# Side-chain substitutions in a nanobody against a PglD N-terminal domain-containing protein

A cysteine flanked by two phenylalanines, in a loop just beyond a helix, marks the site examined here. The target is a PglD N-terminal domain-containing protein from Xanthomonadaceae, and the binder is a 124-residue nanobody. All structures and outcomes are computed predictions; nothing has been measured.

Target sequence: MKPLLIIGASSFGRLLLVLAEDSGRQVKGFIDDFSTDEDVHGRTADLGQRLKPADYDLVMAIGYNHLERRNALFNQLSATGFCFPVLQHPAAHVNRTAIVGAGTMIMAGANVDAFAEIGSACVLWPESTISHDCRIGANTFISPAATLCGFVKVGDSSFIGANSVIIDSSILPPASFVKAGSRHNSRPQIK

Starting nanobody: ELQLVESGGGLVQAGGSLTVSCAASGRTLRNNVLGWSRQAPGKERELVAGIDSSGFANYADSVKGRFTISRDNAKNTLYLQMNSLKPEDTAMYYCAAIDMRVYRIGERGNTHYWGQGTQVTVSG

Predicted structure:
């Protein structure tokens, strides 16, 4: 397996270093355009140039405050030739029927149920629950202890707040923001 | 099985325009990230433009403002419109499709599919 470079040397990046190591992956270092820390191995401009897809896989550690930049860079680096592995904590459960997109990170205690489909570059925080038949768009953050009931659809680049509950069959458009602790219901009307 | 076939390359005068296209067969491109890369003789392959499934595009600095990437999901086809061509744009142009779905836990992640390329030659 190729060593990982983590894009973003923030506190989120350091948390993902821990996830990667807990998942049995080797981390080479960070990529950051602003930090001068000793474990920063380059800037984003080095990726695809000095730092090549043949030698490294990537972890996207830009956080939810910059979802447009996060999505754009992720897709650009994928098109350059880089692979973004799924990182799954050993204490997470993903049903064998689920589909998970590249670069998605699944933290301890997260649960992904049967027939769920999760897009690329998502972050499933600890103890989040994705119930059966959910469809989660790319570049989406599911915060700690959030619960999505069955048949929920969430559009790309969304943020689902901590300890929220999304009622079954709800449909959330792209770039949705669900407040922490809320009960969200956007079910379509049934004729 | 997904297959990618580029077309539309050829010889063009400096300052001219050319459209290259990439037709896919065997599987829909709808949910893929798509891209154009190029390789000039003696040089490494470089990304020219990428476009995600929502239609958001990005470009290398060397082509920004001159090239436009677009996709037609109904025709399963990717395009690159190249305007104001320069001799340094001479290269083999490769289409890429990147499948972001991981069907089995433990696979490497996103899968890259490449076409065989189409030659673009810009003469002064």
């Amino acid at each position: 397996m190729k060593p990982l470079l983590i894009i973003g040397a923030s506190s989120f990046g350091r948390l993902l270093l821990v996830l990667a190591e807990d998942s049995g992956r080797q981390v080479k270092g960070f990529i950051d355009d602003f930090s001068t820390d000793e474990d920063v191995h380059g800037r984003t401009a080095d990726l695809g140039q000095r730092l090549k897809p043949a030698d490294y896989d990537l972890v996207m550690a830009i956080g939810y405050n910059h979802l447009e930049r996060r999505n754009a860079l992720f897709n650009q680096l994928s098109a350059t030739g880089f692979c973004f592995p799924v990182l799954q904590h050993p204490a997470a459960h993903v049903n064998r029927t689920a589909i998970v997109g590249a670069g998605t990170m699944i933290m301890a205690g997260a649960n992904v149920d049967a027939f769920a489909e999760i897009g690329s570059a998502c972050v499933l925080w600890p103890e989040s629950t994705i119930s059966h038949d959910c469809r989660i768009g790319a570049n989406t953050f599911i915060s700690p202890a959030a619960t999505l009931c069955g048949f929920v659809k969430v559009g790309d680049s969304s943020f689902i707040g901590a300890n929220s509950v999304i009622i079954d069959s709800s449909i959330l458009p792209p770039a949705s923001f669900v407040k922490a602790g809320s009960r969200h219901n956007s079910r379509p009307q049934i004729k | 099985e997904l297959q990618l076939v580029e077309s539309g390359g050829g010889l063009v005068q400096a300052g001219g325009s050319l459209t290259v296209s990439c037709a896919a067969s065997g599987r829909t491109l709808r949910n893929n990230v798509l891209g154009w890369s190029r390789q000039a003789p003696g040089k490494e392959r470089e990304l020219v433009a990428g476009i995600d499934s929502s239609g958001f595009a990005n470009y290398a600095d060397s082509v920004k403002g001159r090239f436009t990437i677009s996709r037609d999901n109904a025709k399963n086809t990717l395009y690159l419109q190249m305007n104001s061509l320069k001799p340094e744009d001479t290269a083999m142009y490769y289409c890429a499709a990147i499948d972001m779905r991981v069907y089995r836990i433990g696979e490497r992640g996103n899968t890259h599919y490449w076409g065989q390329g189409t030659q673009v030659t810009v003469s002064g």

Numbering is sequential along each chain and follows no antibody scheme. In the starting model, CDR1 and CDR2 meet the target helix around N75, while CDR3 extends from that helix across the target loops around C83 and V100.

## Trial 1: N110->T

Binding with N110->T is predicted to worsen sharply. In CDR3, N110 hydrogen-bonds to the backbone of target F82 and F84 and rests against C83 and A102. Threonine gives no reliable model of the complex, perhaps because its short, hydroxyl-bearing side chain cannot bridge backbone groups as an amide can.

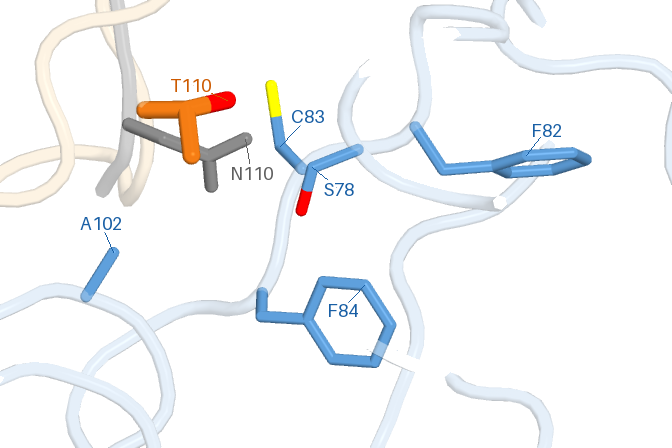
N110->T, with the old side chain in gray, the new in orange, and target residues including F82, C83 and F84 in blue. Throughout, dashed lines are the polar contacts of just the one model drawn; the text counts only contacts that most of the models share.

## Trial 2: M100->L

Between the M100->L variant and the starting design, the better predicted binder by far is the starting design. M100 of CDR3 lies against target F74 and S120 and shares a backbone hydrogen bond with A102. The variant cannot be placed with confidence; branched leucine may fit poorly where slender, flexible methionine sits.

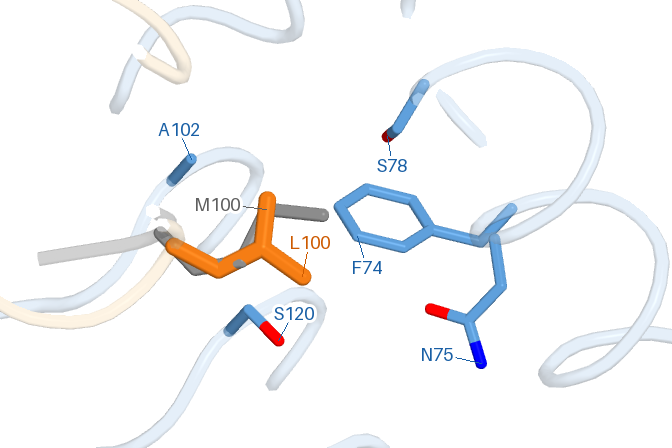
M100->L beside target F74, A102 and S120.

## Trial 3: R108->L

As far as predicted binding goes, R108->L is highly detrimental. This CDR3 arginine only grazes target P85, and leucine only grazes P85 and V86. Such faint contacts do not explain the loss.

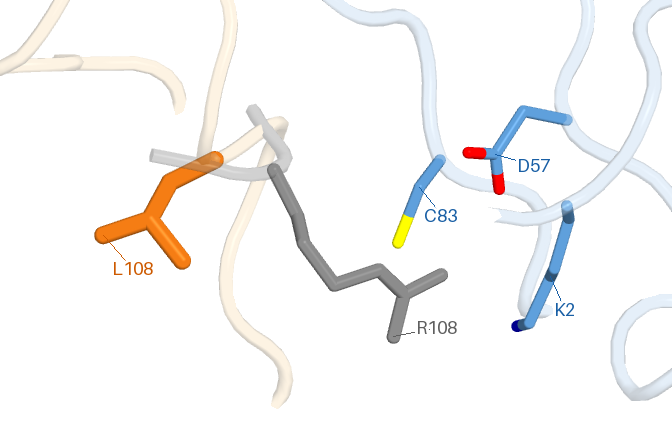
R108->L with target K2, D57 and C83.

## Trial 4: H112->F

Against the best design so far, H112->F is expected to lose heavily on binding. H112 of CDR3 hydrogen-bonds to the backbone of target S78, near the helix end, and leans on G81. Phenylalanine keeps a ring but lacks the nitrogens needed for that bond, which may be why no dependable binding mode emerges.

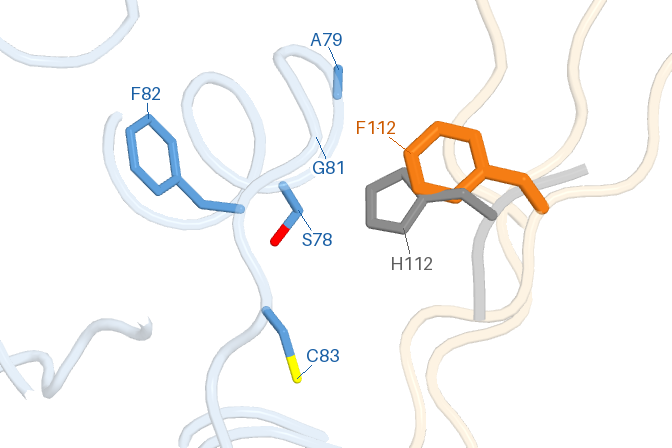
H112->F near target S78, G81 and F82.

## Trial 5: N110->V

With N110->V present, the binder's modelled hold on the target loosens greatly. The variant's placement is uncertain, and a valine side chain has no means of reproducing the hydrogen bonds to target F82 and F84.

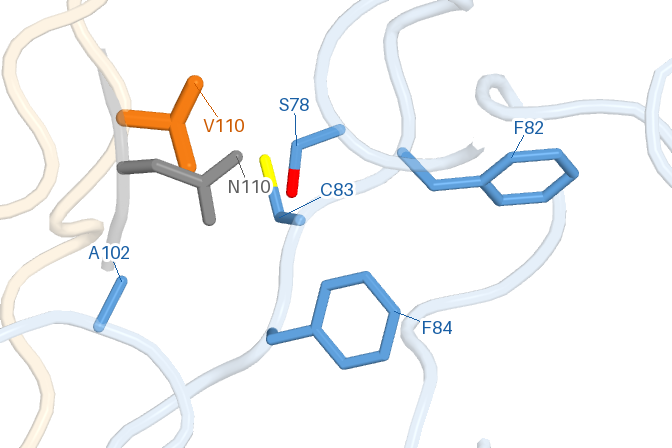
N110->V alongside target F82, C83, F84 and A102.

## Trial 6: V102->M

Predicted engagement of the target by the V102->M variant wanes markedly. V102 of CDR3 nestles against target V86 and A102, with a backbone hydrogen bond to target V100. Methionine keeps the bond and the V86 contact but loses A102. Although binder R101 gains a salt bridge to target E117 and binder I105 reaches target V100, the longer side chain appears to suit this spot poorly.

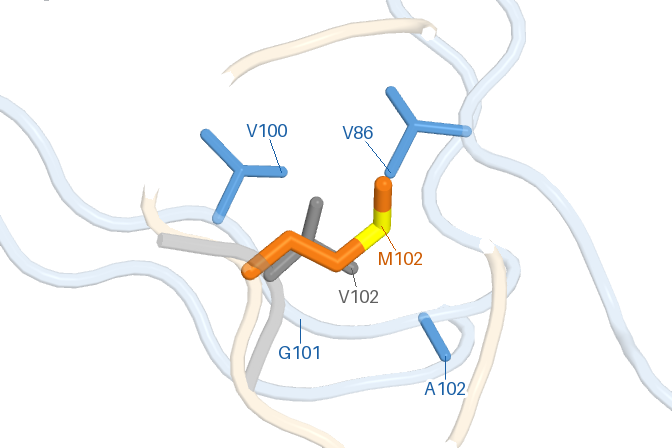
V102->M among target V86, V100 and A102.

## Trial 7: V102->L

Computed binding with V102->L worsens severely. No trustworthy complex remains to compare with valine's fit against target V86 and A102. Leucine is also hydrophobic but one carbon larger and branched farther out, suggesting that size and shape matter here.

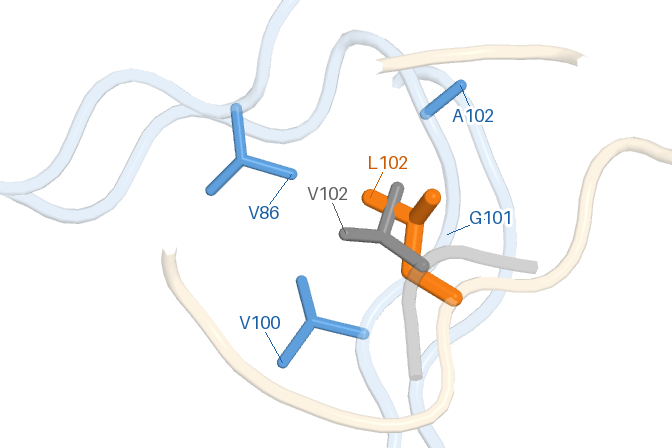
V102->L facing target V86, G101 and A102.

## Trial 8: R108->W

Of the R108->W variant and the best design so far, the latter is the better predicted binder. Tryptophan brushes target P85 and V86, where arginine brushes P85 alone. Elsewhere, binder I105 gains contact with target V100 and binder Y103 loses target I99. The penalty is smaller than with leucine, but its cause is similarly unclear.

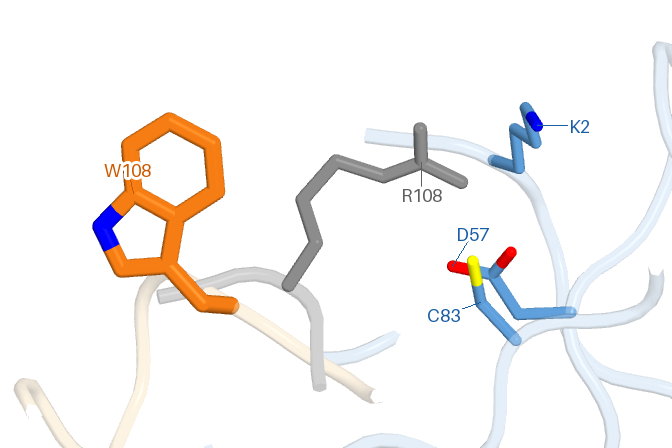
R108->W shown with target K2, D57 and C83.

## Trial 9: V102->P

For modelled binding, V102->P is strongly detrimental. Proline has no backbone NH, and the hydrogen bond from this position to target V100 disappears. The binder shifts, setting proline against target I99, V100 and G101, while binder Y103 takes over the bond and the contact with target V86. Binder M100 loses its links to target A102 and S120, and framework L47 leaves target A79, so the cost probably extends across the interface.

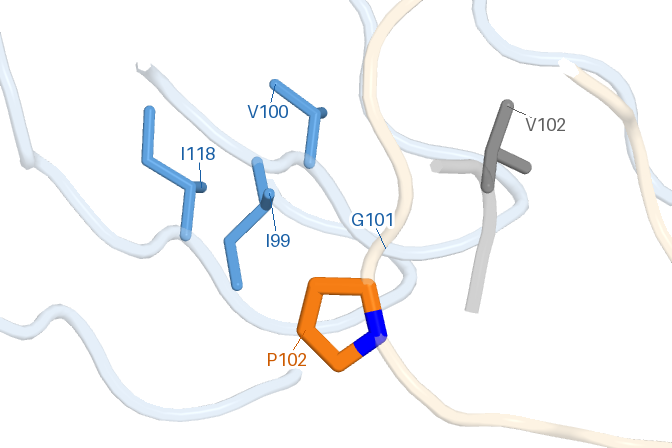
V102->P with target I99, V100 and G101, the old binder superimposed on the new pose.

## Trial 10: N110->I

Compared with the best design so far, N110->I loses on predicted binding by a wide margin. Isoleucine cannot supply the side-chain hydrogen bonds to target F82 and F84, and the complex is again poorly defined. All three replacements for N110 are beta-branched, so shape may contribute alongside the missing amide.

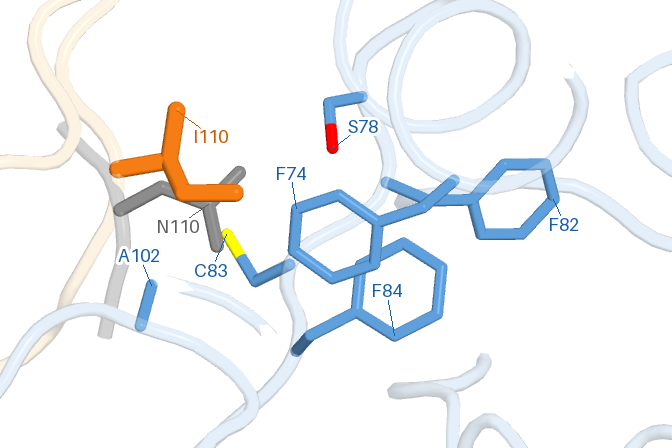
N110->I next to target F74, F82, C83 and F84.

## Trial 11: H112->Y

Once H112->Y is present, the hold on the target is expected to loosen drastically. As with phenylalanine, no convincing arrangement is found. Tyrosine can form hydrogen bonds, but its hydroxyl probably lies too far out to replace histidine's bond to the target S78 backbone.

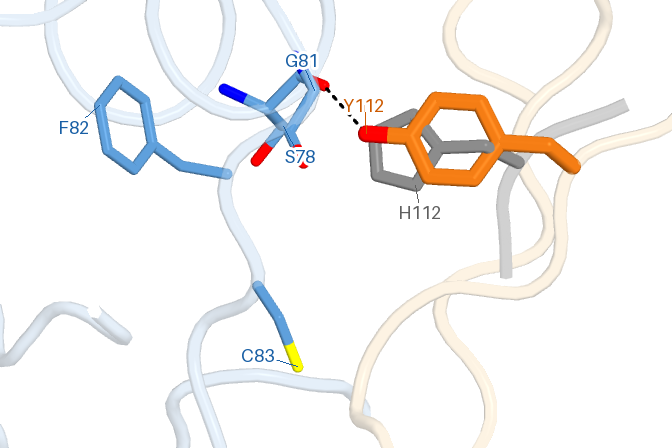
H112->Y beside target S78, G81 and C83.

## Trial 12: I98->V

Computed engagement of the target by the I98->V variant strengthens. Isoleucine, near the start of CDR3, touches target S78 and A79, whereas valine touches only S78. A smaller side chain may sit more easily against the helix, although the contacts alone do not explain the gain. V98 is carried forward.

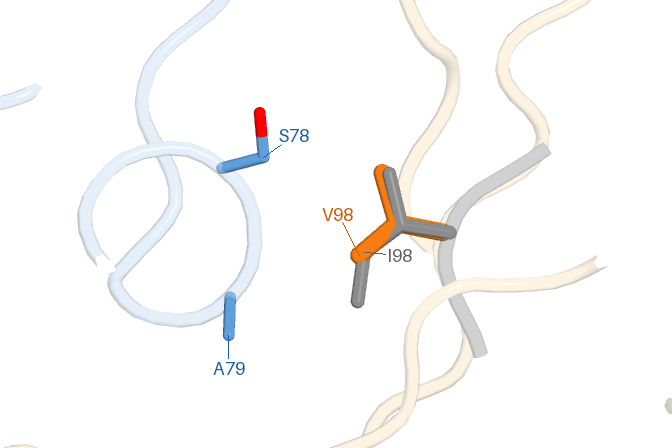
I98->V opposite target S78 and A79.

## Trial 13: E107->G

Binding with E107->G, added to the V98 design, is predicted to improve. The CDR3 glutamate has no stable target contact, and glycine merely skims target R25, P85 and V86. However, neighboring binder R108 gains a backbone hydrogen bond with target V86, while binder V102 loses contact with target A102. Glycine's flexibility plausibly lets the loop form the new bond. G107 is kept.

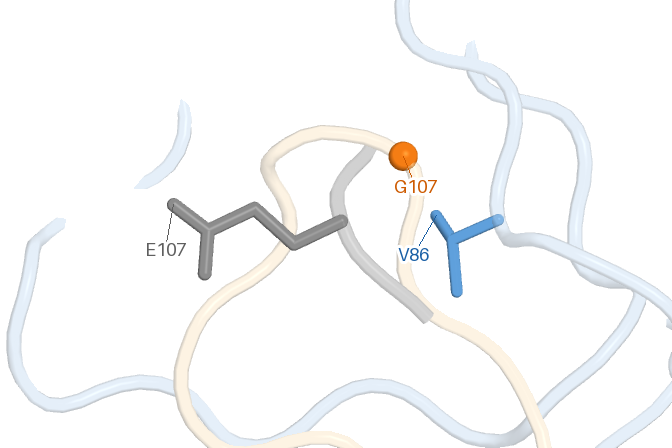
E107->G near target V86.

## Trial 14: I105->G

Between the I105->G variant and the best design so far, the prediction favors the latter as a binder. I105 of CDR3 by now covers target V86, Q88, V94 and V100, a mostly hydrophobic patch. Glycine scarcely reaches V86 and Q88. Uncovering this patch probably costs more than is recovered by binder V102 regaining target A102.

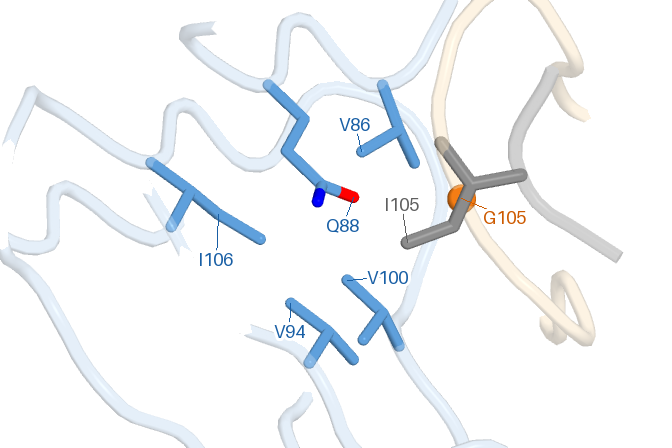
I105->G over target V86, Q88, V94 and V100.

## Trial 15: M100->L

In terms of predicted binding, M100->L is very detrimental in the design carrying V98 and G107 too. This time leucine can be placed: it retains methionine's contacts and also presses on target A102, as does binder V102. Yet the backbone bond between binder R108 and target V86 is lost, suggesting that accommodating leucine disturbs the rest of the loop.

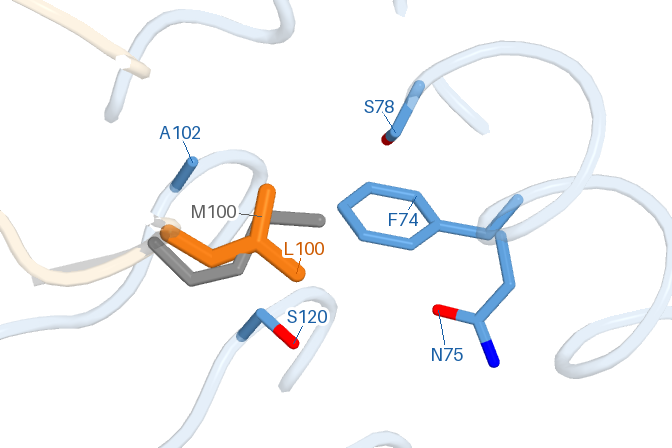
M100->L with target F74, S78, A102 and S120.

## Trial 16: G50->Y

Against the best design so far, G50->Y is expected to win on binding. The CDR2 glycine makes no lasting target contact. Tyrosine lies along target N75, Q76 and A79 and hydrogen-bonds to the backbone of A72. Binder V33 and D52 give up packing against target N75, and binder N58 against Q76, but one ring with a polar tip seems to cover this helix face better. Y50 is carried forward.

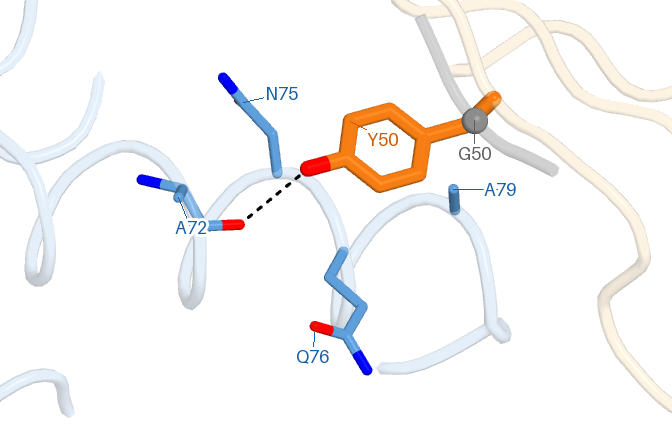
G50->Y along target A72, N75, Q76 and A79.

## Trial 17: V33->T

With V33->T in place, the modelled hold on the target stays about the same. V33 of CDR1 now only grazes target N75 and A79, and threonine makes no persistent contact. The position appears peripheral enough to accept a polar residue of similar size. V33 stays.

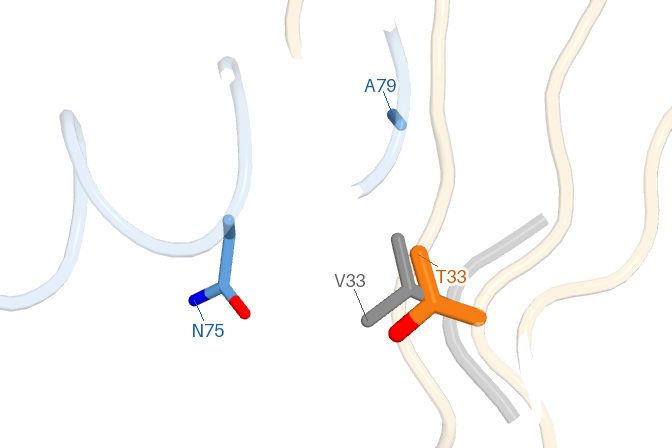
V33->T near target N75 and A79.

## Trial 18: I105->L

Predicted engagement of the target by the I105->L variant is essentially unchanged. Both side chains contact target V86, V94 and V100, so this patch seems to need hydrophobic bulk without distinguishing the two isomers. I105 is retained.

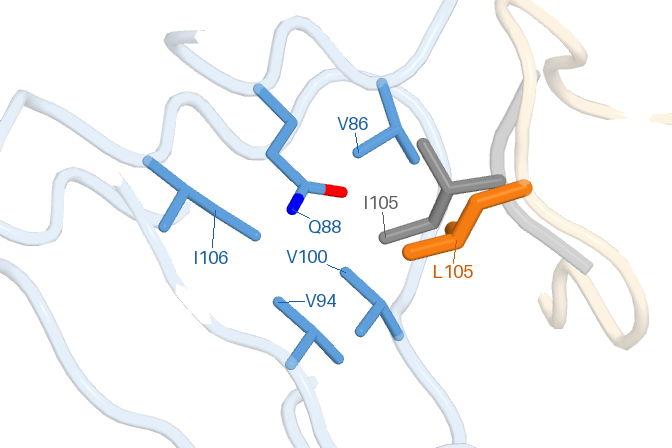
I105->L against target V86, V94 and V100.

## The final design: G50->Y + I98->V + E107->G

The best design overall carries these three substitutions and is predicted to bind far better than the starting nanobody, with a confidently modelled interface.

Final sequence: ELQLVESGGGLVQAGGSLTVSCAASGRTLRNNVLGWSRQAPGKERELVAYIDSSGFANYADSVKGRFTISRDNAKNTLYLQMNSLKPEDTAMYYCAAVDMRVYRIGGRGNTHYWGQGTQVTVSG

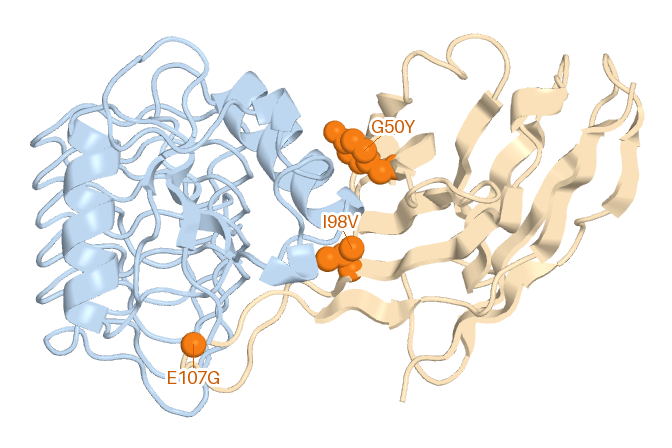
The whole final complex, with the target in pale blue, the binder in pale orange and the side chains that differ from the start as orange spheres.

## What the target wants from a binder

The predictions favor a CDR3 that hydrogen-bonds to the target's backbone. Binder M100, V102 and R108 do so through their own backbones, pairing with target A102, V100 and V86, respectively. Binder N110 bonds to target F82 and F84, and binder H112 to target S78, and both polar residues are preferred over every replacement tried.

Around these bonds, the models favor closely fitted side chains on the binder: methionine at 100, valine at 98 and 102, and isoleucine or leucine at 105 over the target's valine patch. Tyrosine at 50 suits the helix face, glycine is preferred to glutamate at 107, and position 33 accepts valine or threonine.

The predictions argue against leucine at 100, longer side chains or proline at 102, glycine at 105, beta-branched residues at 110, and phenylalanine or tyrosine at 112. They also disfavor leucine or tryptophan at 108, even though the starting arginine hardly meets the target.